User: What is the target?

Reply: It is ribose 5-phosphate isomerase B from Actinomycetota, a sugar-phosphate isomerase.

User: I have a 66-residue minibinder to go with it.

Target sequence: MRIALGSDHAGYRYKELFKAALAQAGHDVTDHGAETDAVPSDYTVVSEAVARAVAEGAADRGIIVAGSGNGEAIVANKIHGVRAAVCNDMYTAEFSRRHNDANVLCLGQRATGEAVAMKVLDIWMSTSFDGGRHTARLENITALEERLKKEYS

Starting binder: MSPEMREELEKAARNARAVIRVISRLLADLIEAGASKGAIEQAAKLLRKAIRQYFEKYRKIKKKYS

This is the structural model for those sequences.
């Protein structure tokens, strides 16, 4: 599938590991940077780039790695149609997919060991949405987005 | 050119166009909002990277079918 991938400087090393693993698995990866971990970069810019790519259909899913995962998730969730989830462990990776149909994975390089991070990626990329009763919850999230769009336009 | 090569080139162009559209809009919006020089420069760098990645993909496809 088409993957929008990004990091700031703090998530750079894991982003490069993810890029290699995703390419080896046959995914079409667009890497939005950072290009190095040697110079601080603004996580808000890369997070918006990834989130917009998912929301506009240029990518099927997004993945953002930074220090904790929190900042990129906050930014990504400002973009309508994005369901970004912070997944620093295997349980949250699985259920972000199964119950929430998360379309953007956010992970903290400082919060997650490398071996766990690679398992989080594998689980998140291979886990399907359960549908059923969870669909109605997603519809409520969409309705919230539409309501707020009308209230503040 | 073979039908297979044509299809791969067309797919690469479609994907590149989609990515470039997203980043161009982000860059334009950051400029309009008066974002910091650093944020604008970072977005401009993403745009240049998207263009570079298209040409890399194009060259790989041509080599594959040569």
């Amino acid at each position: 599938m088409r993957i929008a991938l990004g990091s700031d400087h703090a998530g750079y090393r894991y982003k490069e590991l993810f890029k290699a693993a995703l390419a080896q698995a046959g995914h079409d990866v667009t890497d939005h940077g950072a290009e190095t971990d040697a110079v601080p970069s603004d996580y808000t810019v890369v997070s918006e780039a990834v989130a917009r790519a998912v929301a506009e259909g240029a990518a099927d899913r997004g993945i953002i790695v930074a220090g904790s995962g929190n900042g990129e998730a906050i930014v990504a969730n400002k973009i309508h149609g994005v369901r970004a989830a912070v997944c620093n462990d295997m349980y949250t990776a699985e259920f972000s997919r199964r119950h929430n149909d998360a379309n953007v994975l956010c992970l903290g390089q400082r919060a997650t060991g490398e071996a766990v991070a690679m398992k989080v990626l594998d689980i998140w990329m291979s886990t399907s949405f359960d549908g059923g009763r969870h669909t109605a919850r997603l519809e409520n999230i969409t309705a919230l987005e539409e309501r707020l769009k009308k209230e503040y336009s | 050119m073979s039908p297979e090569m044509r299809e791969e080139l067309e797919k690469a162009a479609r994907n590149a166009r989609a990515v470039i559209r997203v980043i161009s809009r982000l860059l334009a919006d950051l400029i309009e909002a008066g974002a910091s020089k650093g944020a604008i420069e970072q977005a401009a760098k993403l745009l240049r990277k998207a263009i570079r990645q298209y040409f890399e993909k194009y060259r790989k496809i041509k080599k594959k079918y040569s």

Where does it sit?

Reply: Two binder helices lie against the target helix running through Val45, Ala49, Arg52 and Glu56, and against the neighboring strand and loop from Asp28 to Glu35. None of these binders has been made or tested, so all structures and binding effects are predictions. Each mutant is compared with the template, the best design so far.

User: How does V19M+L26M alter the interaction with the target?

Reply: It is predicted to enhance it, and this mutant becomes the template. Both edits are in the binder's first helix. Val19 touches the target's Thr30, while Met19 also reaches His32, Ala53 and Ala58. Met26 keeps leucine's contacts with the target's Glu48 and Ala49 and adds Arg52. Long, flexible side chains plausibly cover more surface, though neither edit can be credited alone.

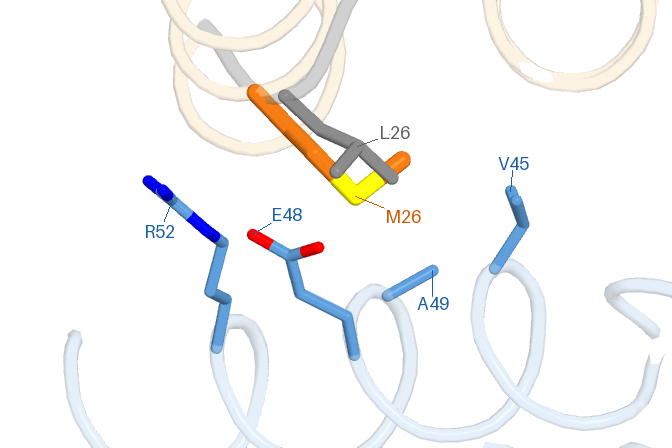
L26M beside the target's Val45, Glu48, Ala49 and Arg52, with the old side chain gray, the new one orange and target residues blue. Each close-up shows one of several predicted models, with close polar atoms joined by dashes; a bond that most other predictions lack is treated as absent in the text.

User: Does V22I+Q42M push affinity up or down?

Reply: Far down, by prediction. In the first helix, Ile22 meets the target's Arg52, Ala53 and Glu56, as valine does. In the second, Met42 keeps glutamine's contact with the target's Val45 and adds Ser41. However, the binder's Ala18, Ile23 and Met26 lose their contacts with the target's Ala58, His32 and Arg52, respectively. Extra bulk may disturb the first helix's seating, but the edits aren't separated.

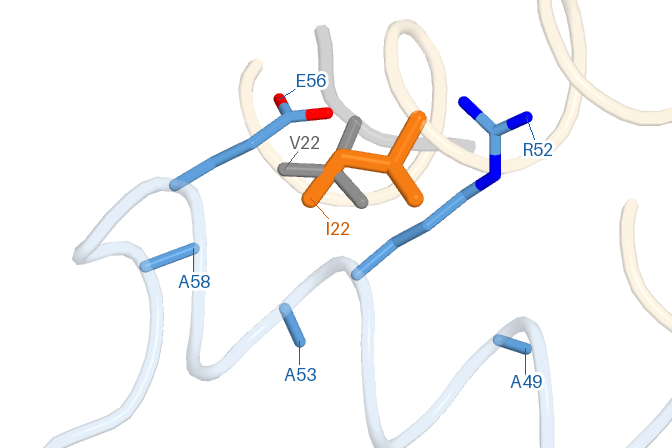
V22I with the target's Arg52, Ala53 and Glu56.

User: Where does R25D land relative to the template?

Reply: Below it in predicted binding. The binder's Arg25 forms a salt bridge with the target's Glu56, and aspartate probably turns that attraction into repulsion. The hydrogen bond from the binder's Asn15 to the target's Asp28 also disappears.

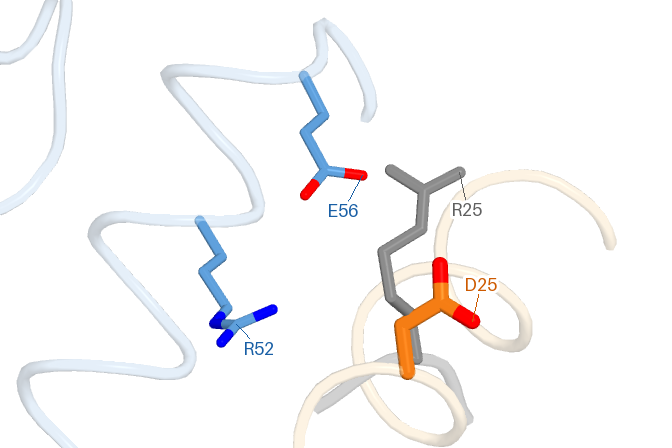
R25D near the target's Arg52 and Glu56.

User: Is V22L an upgrade or a downgrade for binding?

Reply: A large predicted downgrade. Leucine has the same neighbors as valine, but the binder's Ala18 again loses the target's Ala58, and its Ile23 loses His32. This suggests that a larger residue at 22 props the helix away from the target.

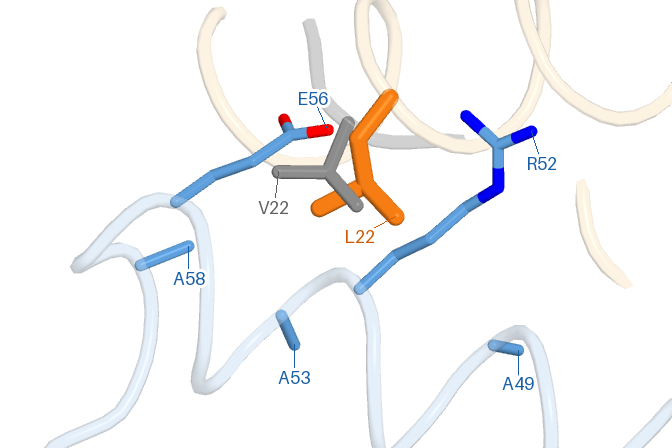
V22L against the target's Arg52, Ala53 and Glu56.

User: Should I expect N15Q+M19N to leave binding intact, or change it?

Reply: Expect it to stay roughly intact, and the template is unchanged. Binder position 15 trades its hydrogen bond with the target's Asp28 for one with the backbone of Ala58. Asn19 gives up methionine's broad packing but hydrogen-bonds to the target's Thr30. The new polar contacts may offset the lost ones.

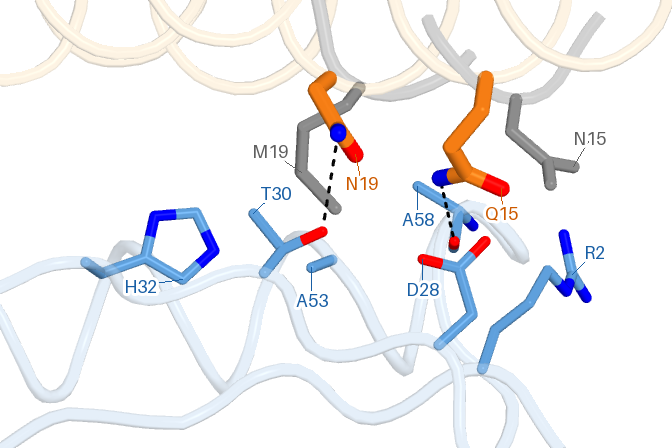
N15Q+M19N among the target's Asp28, Thr30, His32 and Ala58.

User: What does I23Y do to the interaction?

Reply: It greatly diminishes it in the model. Ile23, in the first helix, rests against the target's His32. Tyrosine adds a hydrogen bond there and reaches Ala49, but the binder's Met19 loses the target's Ala53 and Ala58, and its Asn15 loses Asp28. The ring seems to fit only at its neighbors' expense.

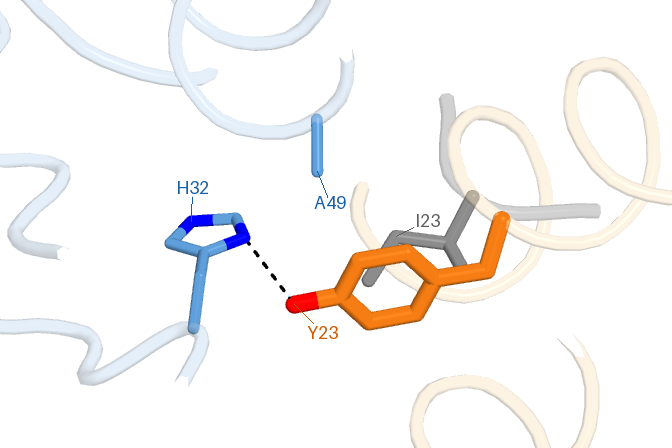
I23Y beside the target's His32 and Ala49.

User: What is your opinion of I23L: affinity up or down?

Reply: Predicted affinity goes up, so it joins the template. Leucine touches the target's His32 just as isoleucine does, so the contacts don't explain the gain. Its different branching, or its greater preference for helices, may help.

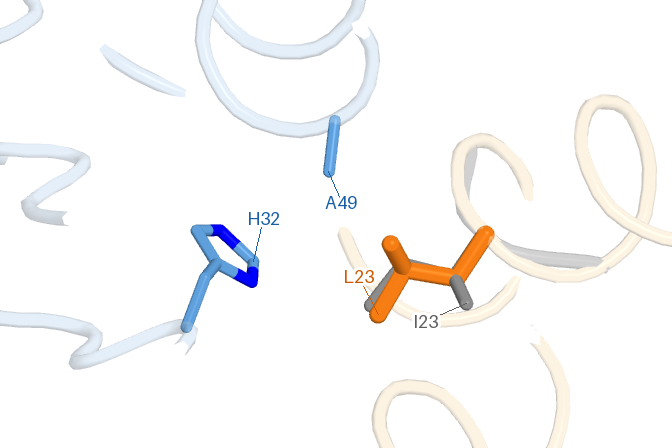
I23L beside the target's His32 and Ala49.

User: How does Q42L+A43Y compare with the template?

Reply: Its predicted binding is far below, and the pose shifts. In the second helix, Gln42 hydrogen-bonds to the backbone of the target's Asp42 and touches Val45, whereas Leu42 meets Glu35 instead. Ala43 only grazes the target's Val45, while Tyr43 hydrogen-bonds to His32 and touches Ala49. The binder's Met19 and Leu23 both lose that histidine, and its Arg25 and Asp29 approach like charges, the target's Arg52 and Glu48. Either edit could drive the shift.

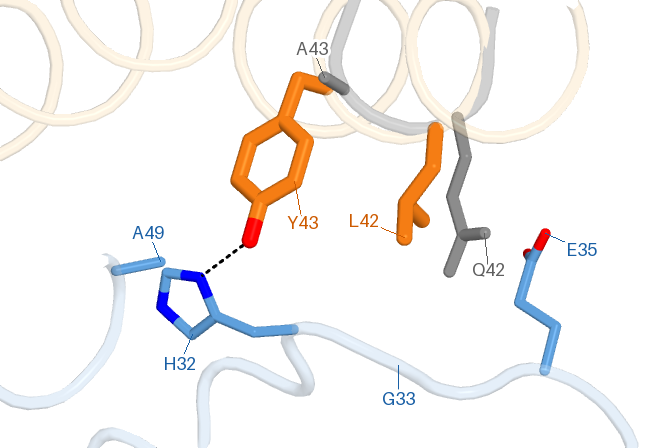
Q42L+A43Y near the target's His32, Glu35 and Ala49, with the old binder laid onto the new pose.

User: Would V22Q be an upgrade or a downgrade?

Reply: A downgrade in predicted binding. Glutamine hydrogen-bonds to the backbone of the target's Ala49 and still touches Arg52 and Ala53, but loses valine's contact with Glu56. The bond apparently doesn't make up for placing a longer, polar side chain in a snug spot.

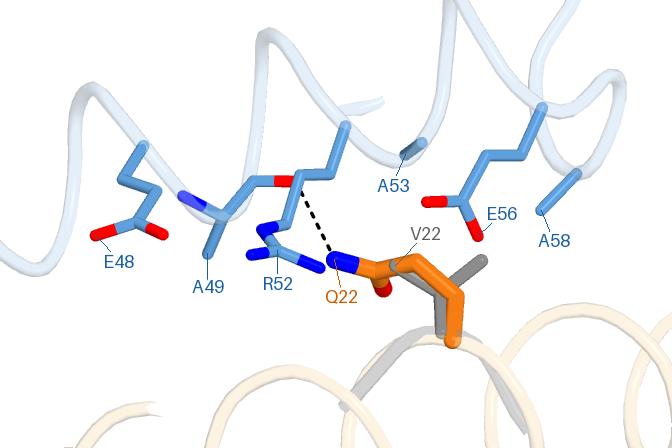
V22Q with the target's Ala49, Arg52, Ala53 and Glu56.

User: Does V22L+R25H leave binding intact?

Reply: It is expected to change it, much for the worse. Leu22 keeps the target's Arg52 and Ala53 but loses Glu56. His25 merely brushes the target's Arg52, and the salt bridge to Glu56 is gone. The binder's Ala18 and Met19 lose contacts too. V22L already fares badly alone, so histidine's share is unclear.

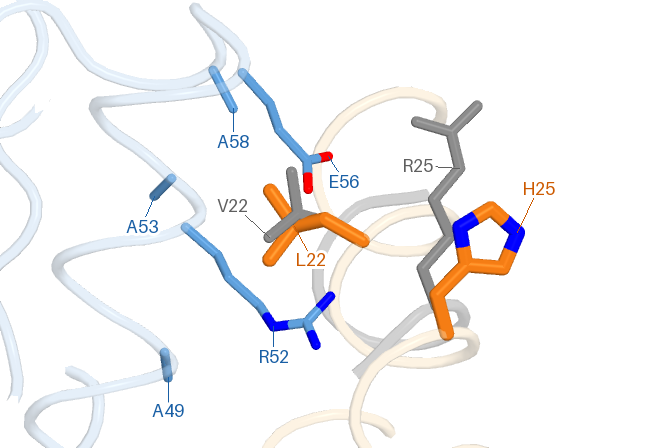
V22L+R25H near the target's Arg52, Ala53 and Glu56.

User: How does L46I alter the interaction?

Reply: The model has it enhanced, and the edit enters the template. In the second helix, Leu46 touches the target's His32, while Ile46 also reaches Val45, Val46 and Ala49. The binder's Leu23 gains the target's Ala49, and its Gln53 gains Thr30. Better filling of this nonpolar patch seems to outweigh some costs: the binder's Val22 loses the target's Ala53, and its Lys49 loses a backbone hydrogen bond to Asp31 and approaches the like-charged Lys19.

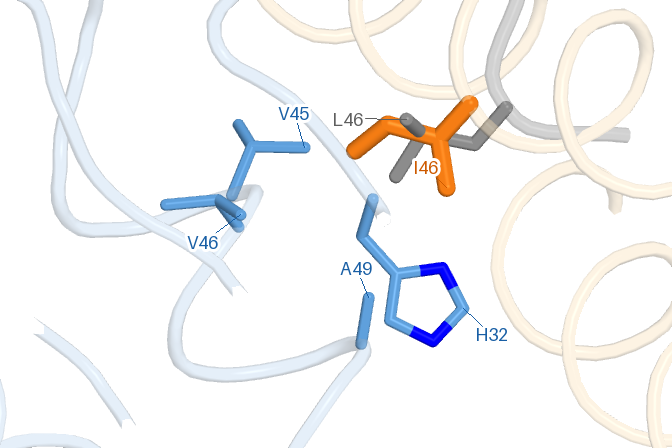
L46I among the target's His32, Val45, Val46 and Ala49.

User: Which way does Q53P push affinity?

Reply: Sharply down in the prediction, which finds no reliable placement for the binder. Its Gln53 lies against the target's Thr30 and Asp31, hydrogen-bonding to the latter's backbone. Proline cannot donate that bond and probably distorts the second helix.

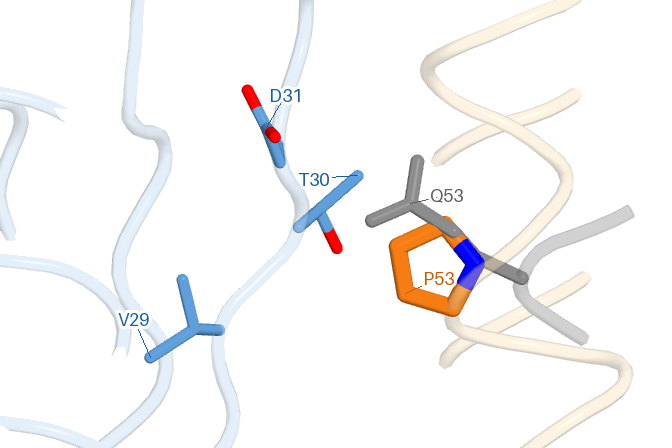
Q53P near the target's Thr30 and Asp31, with the mutant laid onto the template's pose.

User: Where does A43E land?

Reply: Far below the template in predicted binding, with no trustworthy pose to inspect. The binder's Ala43 makes only slight contact with the target's Val45, but a larger, charged side chain may be hard to accommodate beside that nonpolar surface.

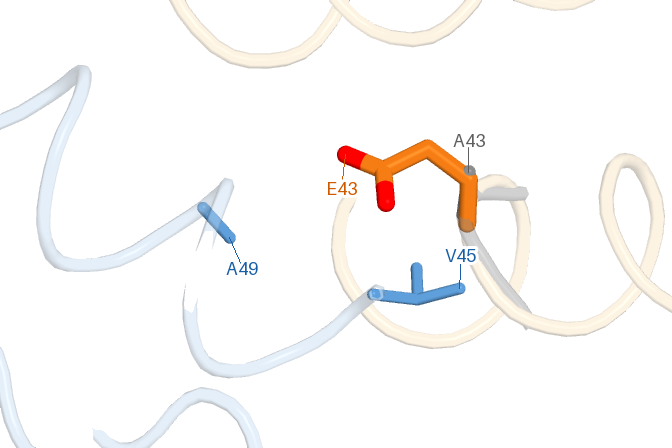
A43E near the target's Val45 and Ala49, with the mutant laid onto the template's pose.

User: For binding, is M26L an upgrade or a downgrade?

Reply: Neither; it is a predicted sideways move, and the template keeps Met26. Leucine now touches the target's Glu48, Ala49 and Arg52, just like methionine, and the binder's Val22 regains the target's Ala53. Either side chain seems to serve in this setting.

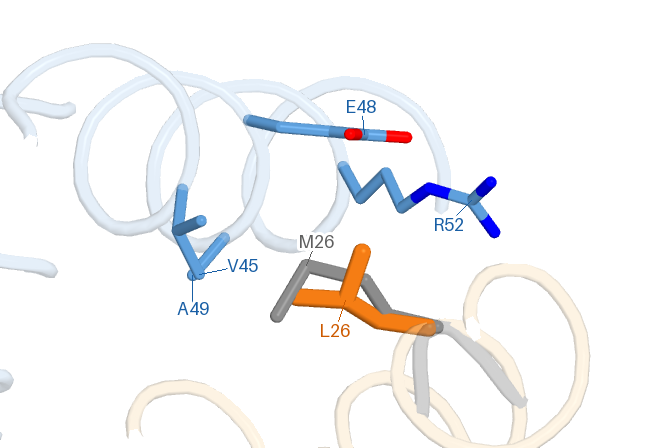
M26L beside the target's Glu48, Ala49 and Arg52.

User: Should I expect V22W+A43V to change binding?

Reply: Yes, it is predicted to be much worse, and the model cannot place the binder with confidence. The edits enlarge Val22, which touches the target's Arg52 and Glu56, and Ala43, beside its Val45. Crowding would fit the earlier results at both positions, though their contributions can't be separated.

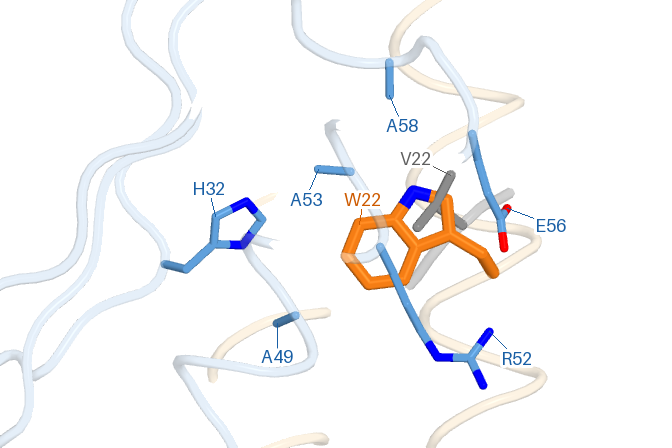
V22W with the target's Ala49, Arg52, Ala53 and Glu56.

User: What does D29K+Q42N do to the interaction?

Reply: It is computed to diminish it greatly, leaving no dependable pose. The binder's Asp29 forms a salt bridge with the target's Arg52, which lysine would likely repel. Asn42 may also be too short to keep glutamine's bond to the backbone of the target's Asp42. Either or both could be responsible.

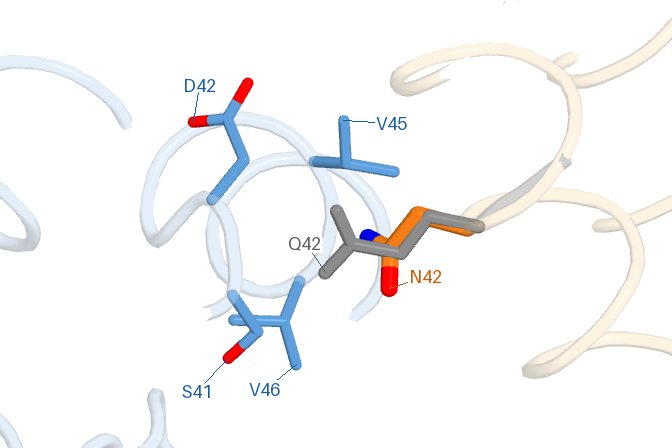
Q42N near the target's Asp42 and Val45, with the mutant laid onto the template's pose.

User: Which design is best overall?

Reply: The one carrying V19M+I23L+L26M+L46I. Its predicted binding is far better than the starting binder's, and its interface is modelled with confidence.

Final binder: MSPEMREELEKAARNARAMIRVLSRMLADLIEAGASKGAIEQAAKILRKAIRQYFEKYRKIKKKYS

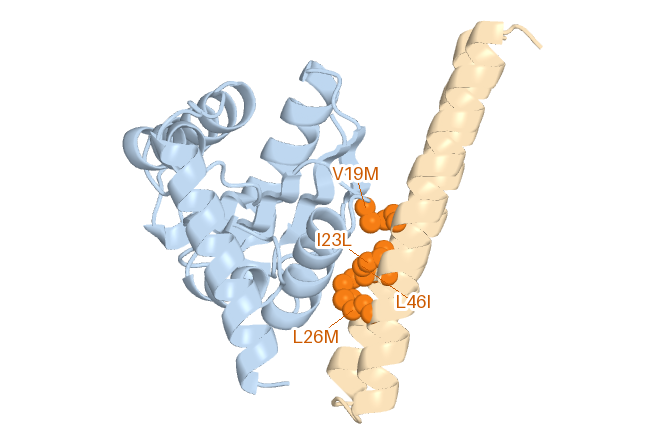
The final complex, with the target pale blue, the binder pale orange and the side chains that differ from the start as orange spheres.

User: So what does this target want from a binder?

Reply: The predictions favor a well-fitted nonpolar center, with the binder's Leu23 and Ile46 against the target's His32 and Ala49. Methionine or leucine suits binder position 26. Methionine packs broadly at 19, though asparagine there does about as well when paired with Gln15. Small residues are favored at 22 and 43, where every replacement of valine or alanine comes in a weaker predicted binder, sometimes alongside another edit.

Around that center, the predictions favor complementary charges: the binder's Arg25 opposite the target's Glu56 and, less directly shown, Asp29 opposite Arg52. In the final model, the binder's Lys49 also pairs with the target's Asp31 and Glu35, and its Lys57 with Asp28, while its Gln42 and Gln53 bond to the target's backbone. The predictions argue against reversing the charges at 25 or 29, putting proline in the second helix, and adding bulk at 22, 23 or 43, even when it brings a new hydrogen bond.